# Nanobody edits against a RelE/StbE toxin

The target is the RelE/StbE replicon stabilization toxin from Alphaproteobacteria.

Target sequence: MKVIFSNVARRGLKRMPVTDRVAIVSKLERFAADGTGDVIKLVGEPRFRLRHGVWRAVFELVDDVYVVRIAHRKDIYR

Starting nanobody binder, numbered sequentially along the chain: QVQLQESGGGLVQAGGSLRLSCAASGNILSKTTTGWYRQAPGKEREFVAAIYTGGGTDYADSVKGRFTISRDNAKNTVYLQMNSLKPEDTAVYYCASLKNNYWGQGTQVTVSS

The two are predicted to dock like this:
């Protein structure tokens, strides 16, 4: 599986400190490769959430890891 | 199992240049975000530069404009071109693929004034 970022997710990445940006992208790549990571399935929808520190990535699994958005935990539900 | 091997370190005078290489067994570097990190004695390891699978790059503020990260997919190698070196750049430089938590052994860069 590959990691694909929506336009919203790419804007979210740019708002992060660079070290967190590199880390969360790498964690998404790991999950795409072997299914491991701090990931939960969201109840009632076809989406998952990956955690890196205070940051959250919401993604879908169809053929690839499609990252819908990335935000600070305080903003992820907006 | 993938191994990362850094090379190209050495002693250089301030203002000089070095190019570091990070080679991997297999085709891993085209399929992972690869970063350069450095650690000076008594300090924490710090981020230097990264190249993403899509070709985008990021740099620490302290090296922007002086360092350039690049990738040669045919050689499965990532490079760090370091120009305008300063004594503050003295450190052991590590290549990493954080996806797999793979780190090289490091290569020493020493910049004399």
């Amino acid at each position: 599986m590959k990691v694909i970022f929506s336009n919203v997710a790419r804007r979210g990445l740019k708002r992060m400190p660079v070290t967190d940006r590199v880390a969360i992208v790498s964690k998404l790549e790991r999950f795409a490769a072997d299914g491991t990571g701090d990931v939960i399935k969201l109840v009632g929808e076809p989406r998952f959430r990956l955690r890196h520190g205070v940051w959250r990535a919401v993604f879908e699994l169809v053929d690839d890891v499609y990252v819908v958005r990335i935000a600070h935990r305080k903003d992820i539900y907006r | 199992q993938v191994q990362l091997q850094e090379s190209g370190g050495g002693l250089v005078q301030a203002g000089g240049s070095l190019r570091l290489s990070c080679a991997a067994s297999g085709n891993i570097l085209s399929k992972t975000t690869t970063g350069w990190y450095r650690q000076a004695p008594g300090k924490e390891r710090e981020f230097v530069a990264a190249i993403y699978t899509g070709g985008g790059t990021d740099y620490a503020d302290s090296v922007k404009g002086r360092f350039t990260i690049s990738r040669d997919n045919a050689k499965n190698t990532v490079y760090l071109q370091m120009n305008s070196l300063k004594p503050e750049d003295t450190a052991v430089y590590y290549c990493a693929s954080l996806k797999n938590n793979y780190w090289g052994q490091g290569t020493q860069v020493t910049v004399s004034s």

All structures and effects of edits described here come from computational prediction, not measurement.

## Round 1

Q: The binder's Lys99, in CDR3, rests against the target's Glu29 and Arg30. Is K99E predicted to enhance binding?

A: No, predicted binding is about the same, and the starting design stays. Glu99 keeps the contact with Arg30 and hydrogen-bonds to the target's Ser26. The binder's Thr53 gains a hydrogen bond to Glu29, while its Thr33 loses a backbone one. These changes may cancel out.

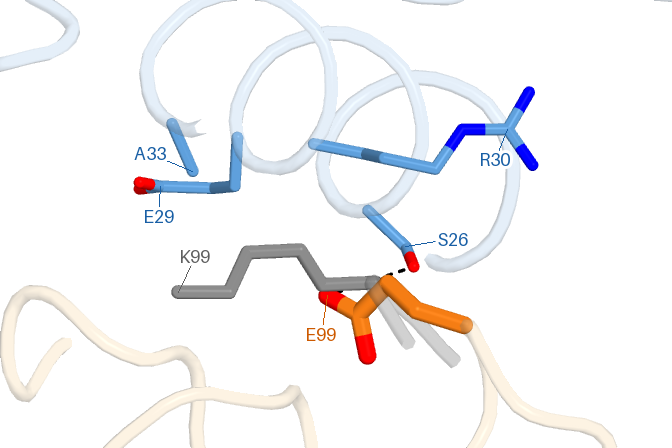
K99E beside the target's Ser26, Glu29 and Arg30, with the old side chain gray, the new one orange and target residues blue. These views use one predicted model apiece and draw its polar contacts as dashes; the description keeps to bonds found in a majority of the models.

## Round 2

Q: The binder's Asp58, in CDR2, touches the target's Val18 and forms a salt bridge with Arg21, while Lys99 meets Glu29 and Arg30. Weaker or stronger in the prediction: the binder with D58E + K99Y?

A: Neither, so both edits are dropped. Glu58 keeps the salt bridge and also reaches Val22. Tyr99 lies against the target's Arg30 and Ala33 and hydrogen-bonds to Asp34, and the binder's Thr53 engages Glu29. The added contacts bring no net gain.

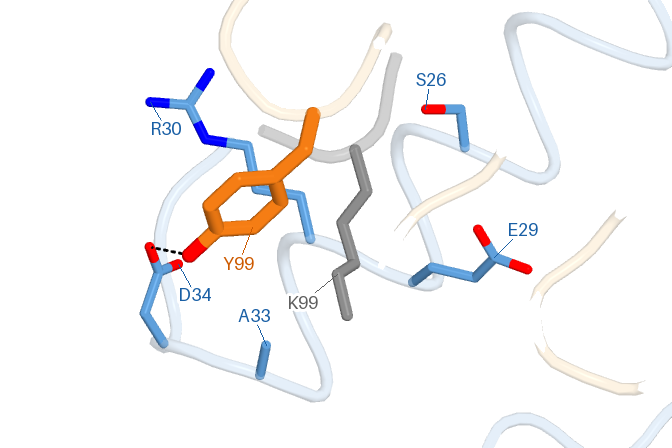
K99Y near the target's Arg30, Ala33 and Asp34.

## Round 3

Q: The binder's Thr32, in CDR1, only grazes the target's Glu29. With T32L, is the binder predicted to become less sticky?

A: Yes, much less sticky, and no reliable bound arrangement emerges. A larger, greasy side chain may crowd this spot beside a charged target residue.

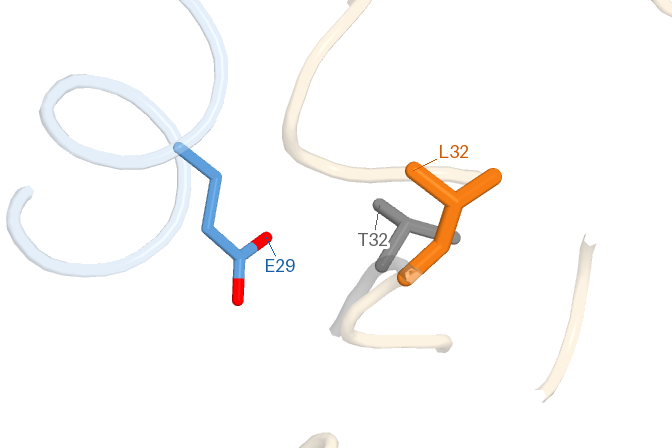
T32L overlaid on the earlier design's pose, near the target's Glu29.

## Round 4

Q: The binder's Asp58 contacts the target's Val18 and pairs with Arg21. Does D58E alone tend to improve or spoil predicted binding?

A: It tends to spoil it, leaving the binder's placement uncertain. The charge is unchanged, so the extra methylene may fit less well. Tyr99 may have offset this cost in round 2.

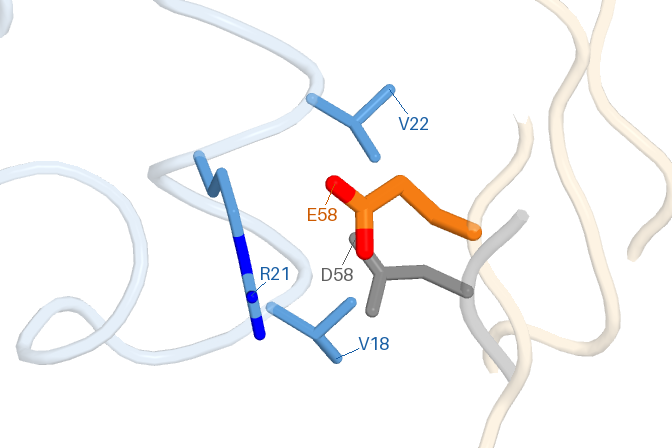
D58E near the target's Val18, Arg21 and Val22.

## Round 5

Q: The binder's Tyr52, in CDR2, lies on the target's Val22 and Val25. Where does Y52R land in predicted binding relative to the best design so far?

A: Far below it, with no dependable model of the complex. The valines form a hydrophobic patch on a helix, which probably suits an aromatic ring better than a flexible, charged chain.

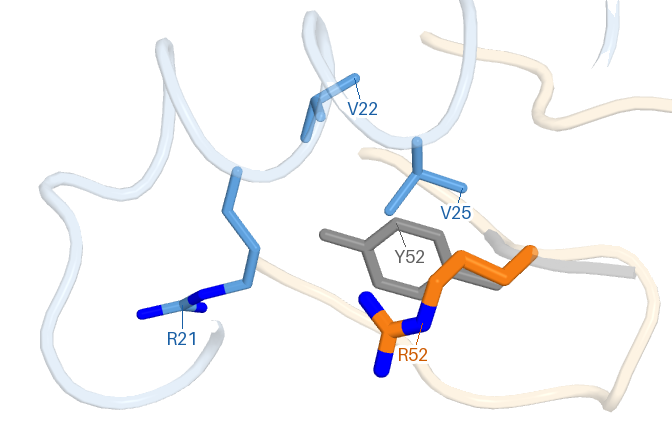
Y52R overlaid on the earlier design's pose, near the target's Arg21, Val22 and Val25.

## Round 6

Q: The binder's Thr32 sits at the fringe of the target's Glu29. What verdict would you give T32A?

A: Favourable; predicted binding goes up, and T32A is carried forward. Ala32 also just brushes Glu29, so the contacts do not explain the gain. Together with the leucine result, it suggests that this position prefers a small side chain.

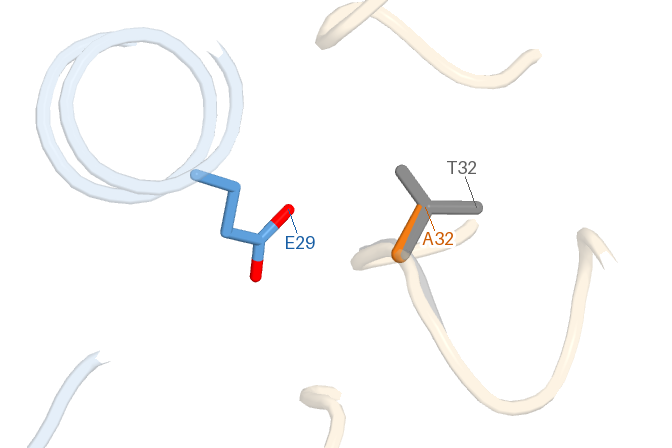
T32A beside the target's Glu29.

## Round 7

Q: The binder's Asp58 sits against the target's Val18 and Arg21. Is D58W, added to the Ala32 design, expected to enhance binding?

A: No, it sharply reduces predicted binding, and the binder finds no convincing position. Tryptophan cannot form the salt bridge and is probably too bulky here.

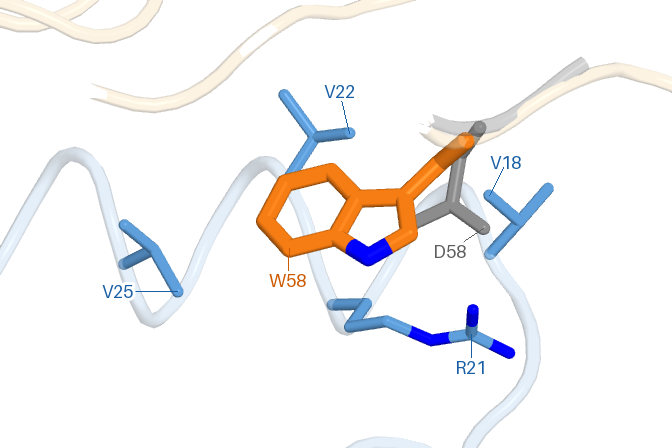
D58W near the target's Val18, Arg21, Val22 and Val25.

## Round 8

Q: The binder's Ala32 skims the target's Glu29, and Tyr52 covers Val22 and Val25. Weaker or stronger in the prediction: the binder with A32K + Y52R?

A: Much weaker, with no trustworthy pose. Y52R was already very damaging alone, so the lysine's own effect is unknown. Placing a positive charge near Glu29 does not rescue the design.

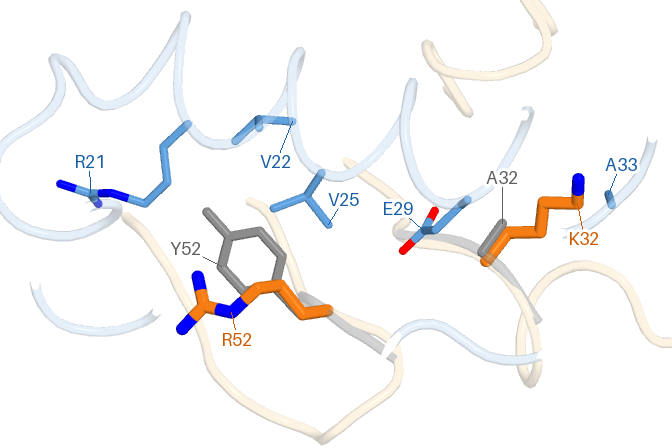
A32K + Y52R overlaid on the earlier design's pose, near the target's Val22, Val25 and Glu29.

## Round 9

Q: The binder's Asp58 touches the target's Val18 and balances the charge of Arg21. With D58P, is the binder predicted to become less sticky?

A: Yes, less sticky. Pro58 touches only Val22. The binder's Thr53 gains hydrogen bonds to the target's Glu29, while Lys99 loses contact with that residue. The new bonds apparently cannot make up for the lost salt bridge and packing.

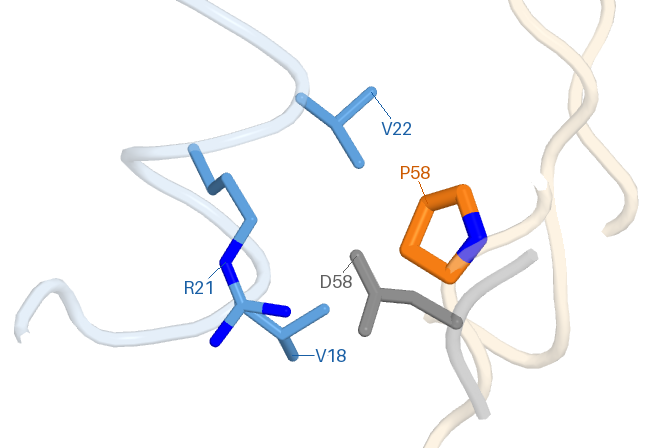
D58P near the target's Val18, Arg21 and Val22.

## Round 10

Q: The binder's Asp58 meets the target's Val18 and Arg21. Does D58N tend to improve or spoil predicted binding?

A: It spoils it badly, and the bound arrangement becomes unreliable. Asparagine is nearly the same shape as aspartate but neutral, which suggests that the charge matters. Why it fares worse than proline, also neutral, is unclear.

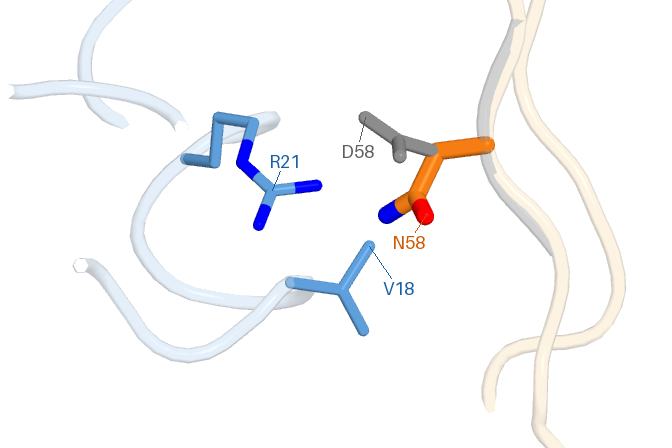
D58N overlaid on the earlier design's pose, near the target's Val18 and Arg21.

## Round 11

Q: The binder's Tyr52 rests on the target's Val22 and Val25, while Leu98, in CDR3, lightly touches Val22 and Ser26. Where does Y52V + L98S land in predicted binding relative to the best design so far?

A: Far below it, without a credible docked position. Both edits shrink side chains near Val22 and may leave the hydrophobic patch poorly covered. Their separate effects are unknown.

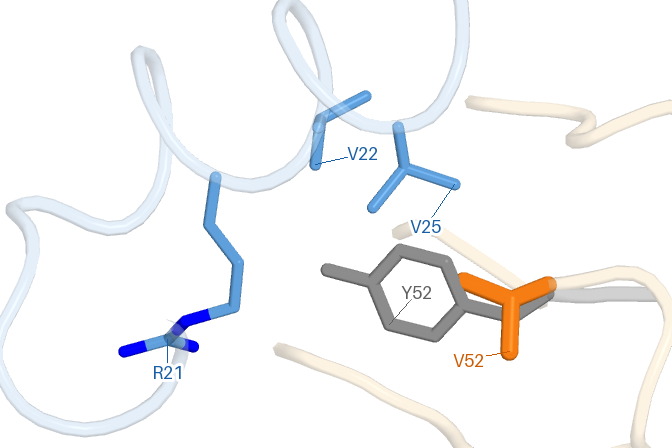
Y52V overlaid on the earlier design's pose, near the target's Arg21, Val22 and Val25.

## Round 12

Q: The binder's Leu29, in CDR1, and Tyr59, in CDR2, make no lasting contact with the target. What verdict would you give L29F + Y59G?

A: Favourable; predicted binding rises, and both edits join Ala32. Neither new residue touches the target consistently, so the contacts offer no explanation. Loop shape may change, but neither edit can be credited alone.

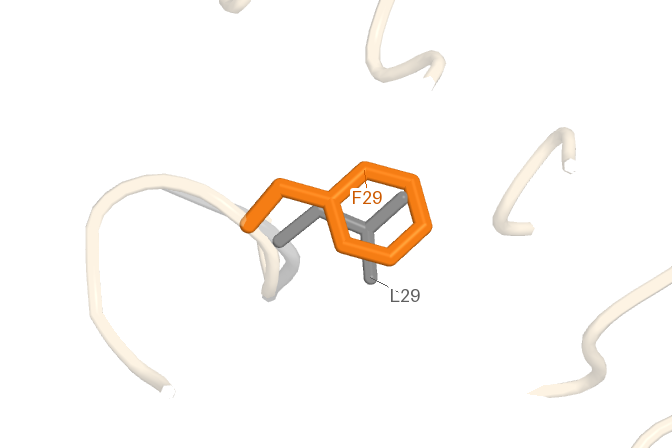
L29F, with no target residue close enough to be drawn.

## Round 13

Q: The binder's Gly54, in CDR2, has no stable contact with the target. Is G54E predicted to enhance binding?

A: Yes, it enhances predicted binding and is carried forward. Glu54 makes no stable contact either. Longer-range attraction to the target's Arg10 is possible, but this is only an inference.

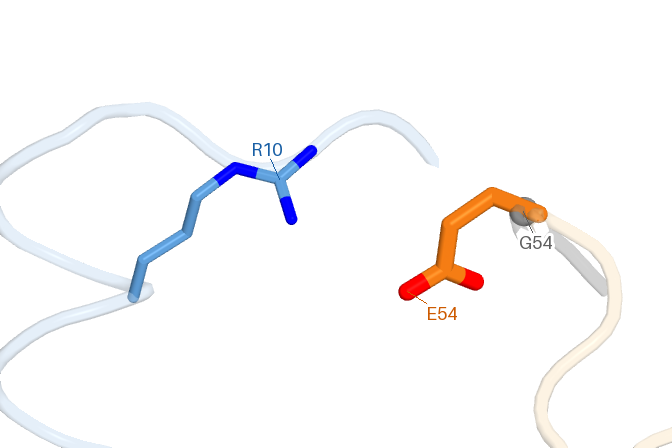
G54E with the target's Arg10.

## Round 14

Q: The binder's Lys99 lies along the target's Glu29 and Arg30. Weaker or stronger in the prediction: the binder with K99N?

A: Much weaker. Asn99 touches Ser26 and Arg30, forming a backbone hydrogen bond with the latter, but no longer meets Glu29. The binder's Thr53 gains a hydrogen bond to Glu29, while Asp58 loses its packing against the target's Arg21. A shorter side chain may shift the binder enough to disturb that distant contact.

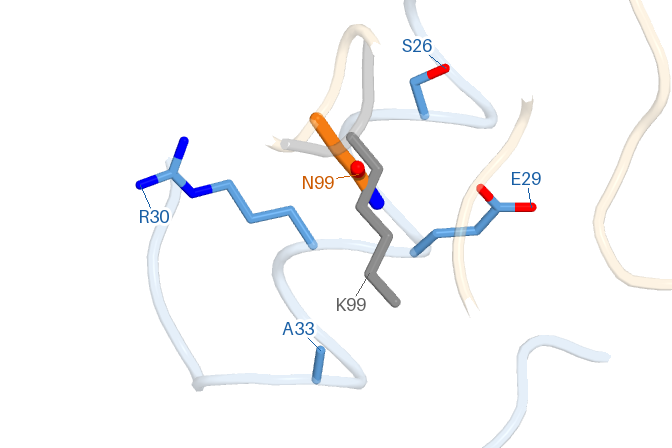
K99N near the target's Ser26, Glu29 and Arg30.

## Round 15

Q: The binder's Tyr52 sits over the target's Val22 and Val25. With Y52F, is the binder predicted to become less sticky?

A: Yes, far less sticky. Phe52 still covers both valines and also touches Arg21, so the contacts do not account for the drop. The hydroxyl seems to matter, although it has no evident hydrogen-bond partner on the target.

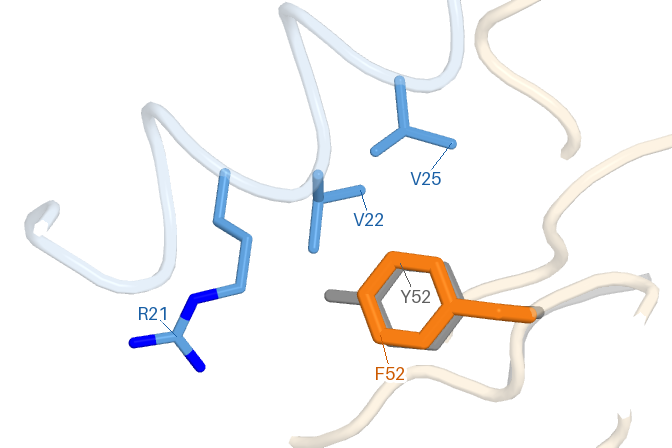
Y52F beside the target's Arg21, Val22 and Val25.

## Round 16

Q: The binder's Tyr52 contacts the target's Val22 and Val25, and Asp58 contacts Val18 and Arg21. Does Y52W + D58M tend to improve or spoil predicted binding?

A: It spoils it severely, and no clear binding mode remains. The pair enlarges the ring and removes the charge facing Arg21. Either change could be responsible.

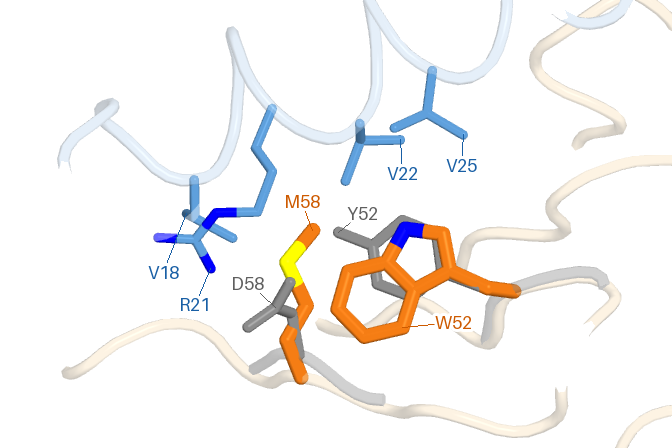
Y52W + D58M overlaid on the earlier design's pose, near the target's Val18, Arg21, Val22 and Val25.

## Round 17

Q: The binder's Thr33, in CDR1, hydrogen-bonds to the target's Glu29, including through the backbone. Where does T33R land in predicted binding relative to the best design so far?

A: Far below it, with the pose in doubt. Arginine could in principle pair with glutamate, but it is probably too long for a site where threonine bonds at close range.

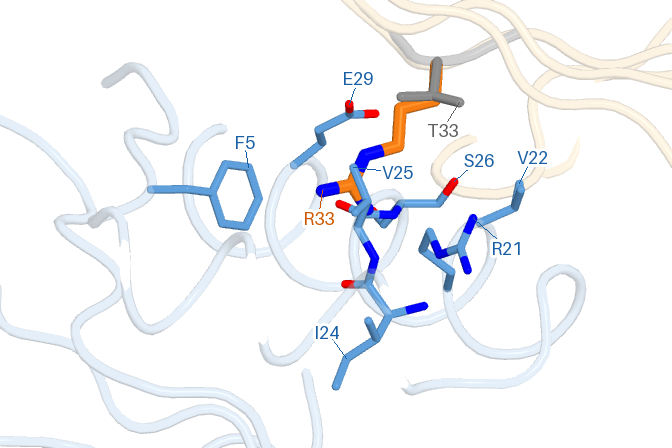
T33R overlaid on the earlier design's pose, near the target's Val22, Val25, Ser26 and Glu29.

## Round 18

Q: The binder's Lys99 leans on the target's Glu29 and Arg30. What verdict would you give K99S?

A: Strongly unfavourable; predicted binding falls, and the complex cannot be modelled reliably. Short serine and asparagine both fare badly, whereas glutamate and tyrosine (the latter alongside D58E) were tolerated in the starting design. Reach may matter more than charge, though the backgrounds differ.

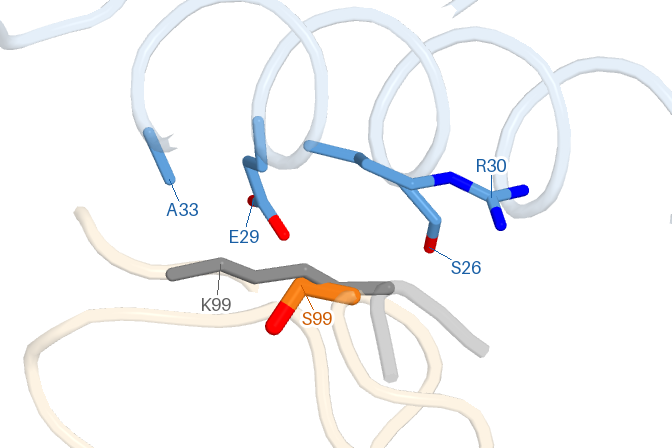
K99S overlaid on the earlier design's pose, near the target's Ser26, Glu29 and Arg30.

## What this target wants

The best design overall carries L29F + T32A + G54E + Y59G. It has a confidently modelled interface and is predicted to bind far better than the start.

Final sequence: QVQLQESGGGLVQAGGSLRLSCAASGNIFSKATTGWYRQAPGKEREFVAAIYTEGGTDGADSVKGRFTISRDNAKNTVYLQMNSLKPEDTAVYYCASLKNNYWGQGTQVTVSS

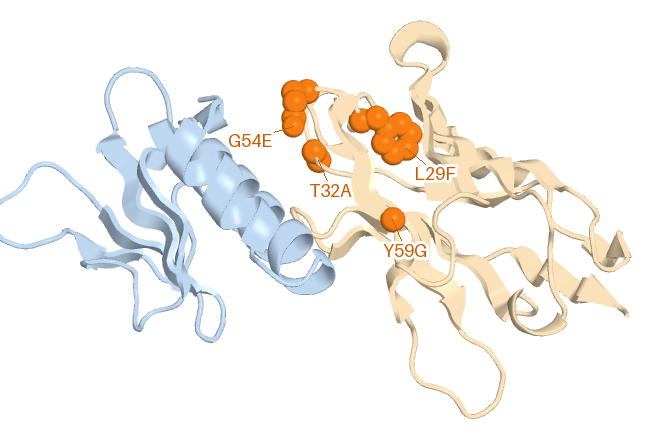
The final complex, with the target pale blue, the binder pale orange and side chains that differ from the start as orange spheres.

The predictions favor keeping the original contacts with the target's helical face. The binder's framework Phe47 covers the target's Val18, Thr19 and Val22, and its Ala50 meets Val22, though neither binder position was varied. Binder position 52 favors tyrosine over the target's Val22 and Val25, and position 58 favors a short, negative aspartate facing Arg21. Position 33 suits a compact hydrogen-bonding threonine at the target's Glu29, and position 99 appears to need a side chain long enough to lie along Arg30.

The predicted gains come from outside this core: a small alanine at binder position 32, glutamate at 54, and Phe29 together with Gly59. The predictions argue against bulk at 32 or 33, short side chains at 99, and even conservative replacements of Tyr52 or Asp58.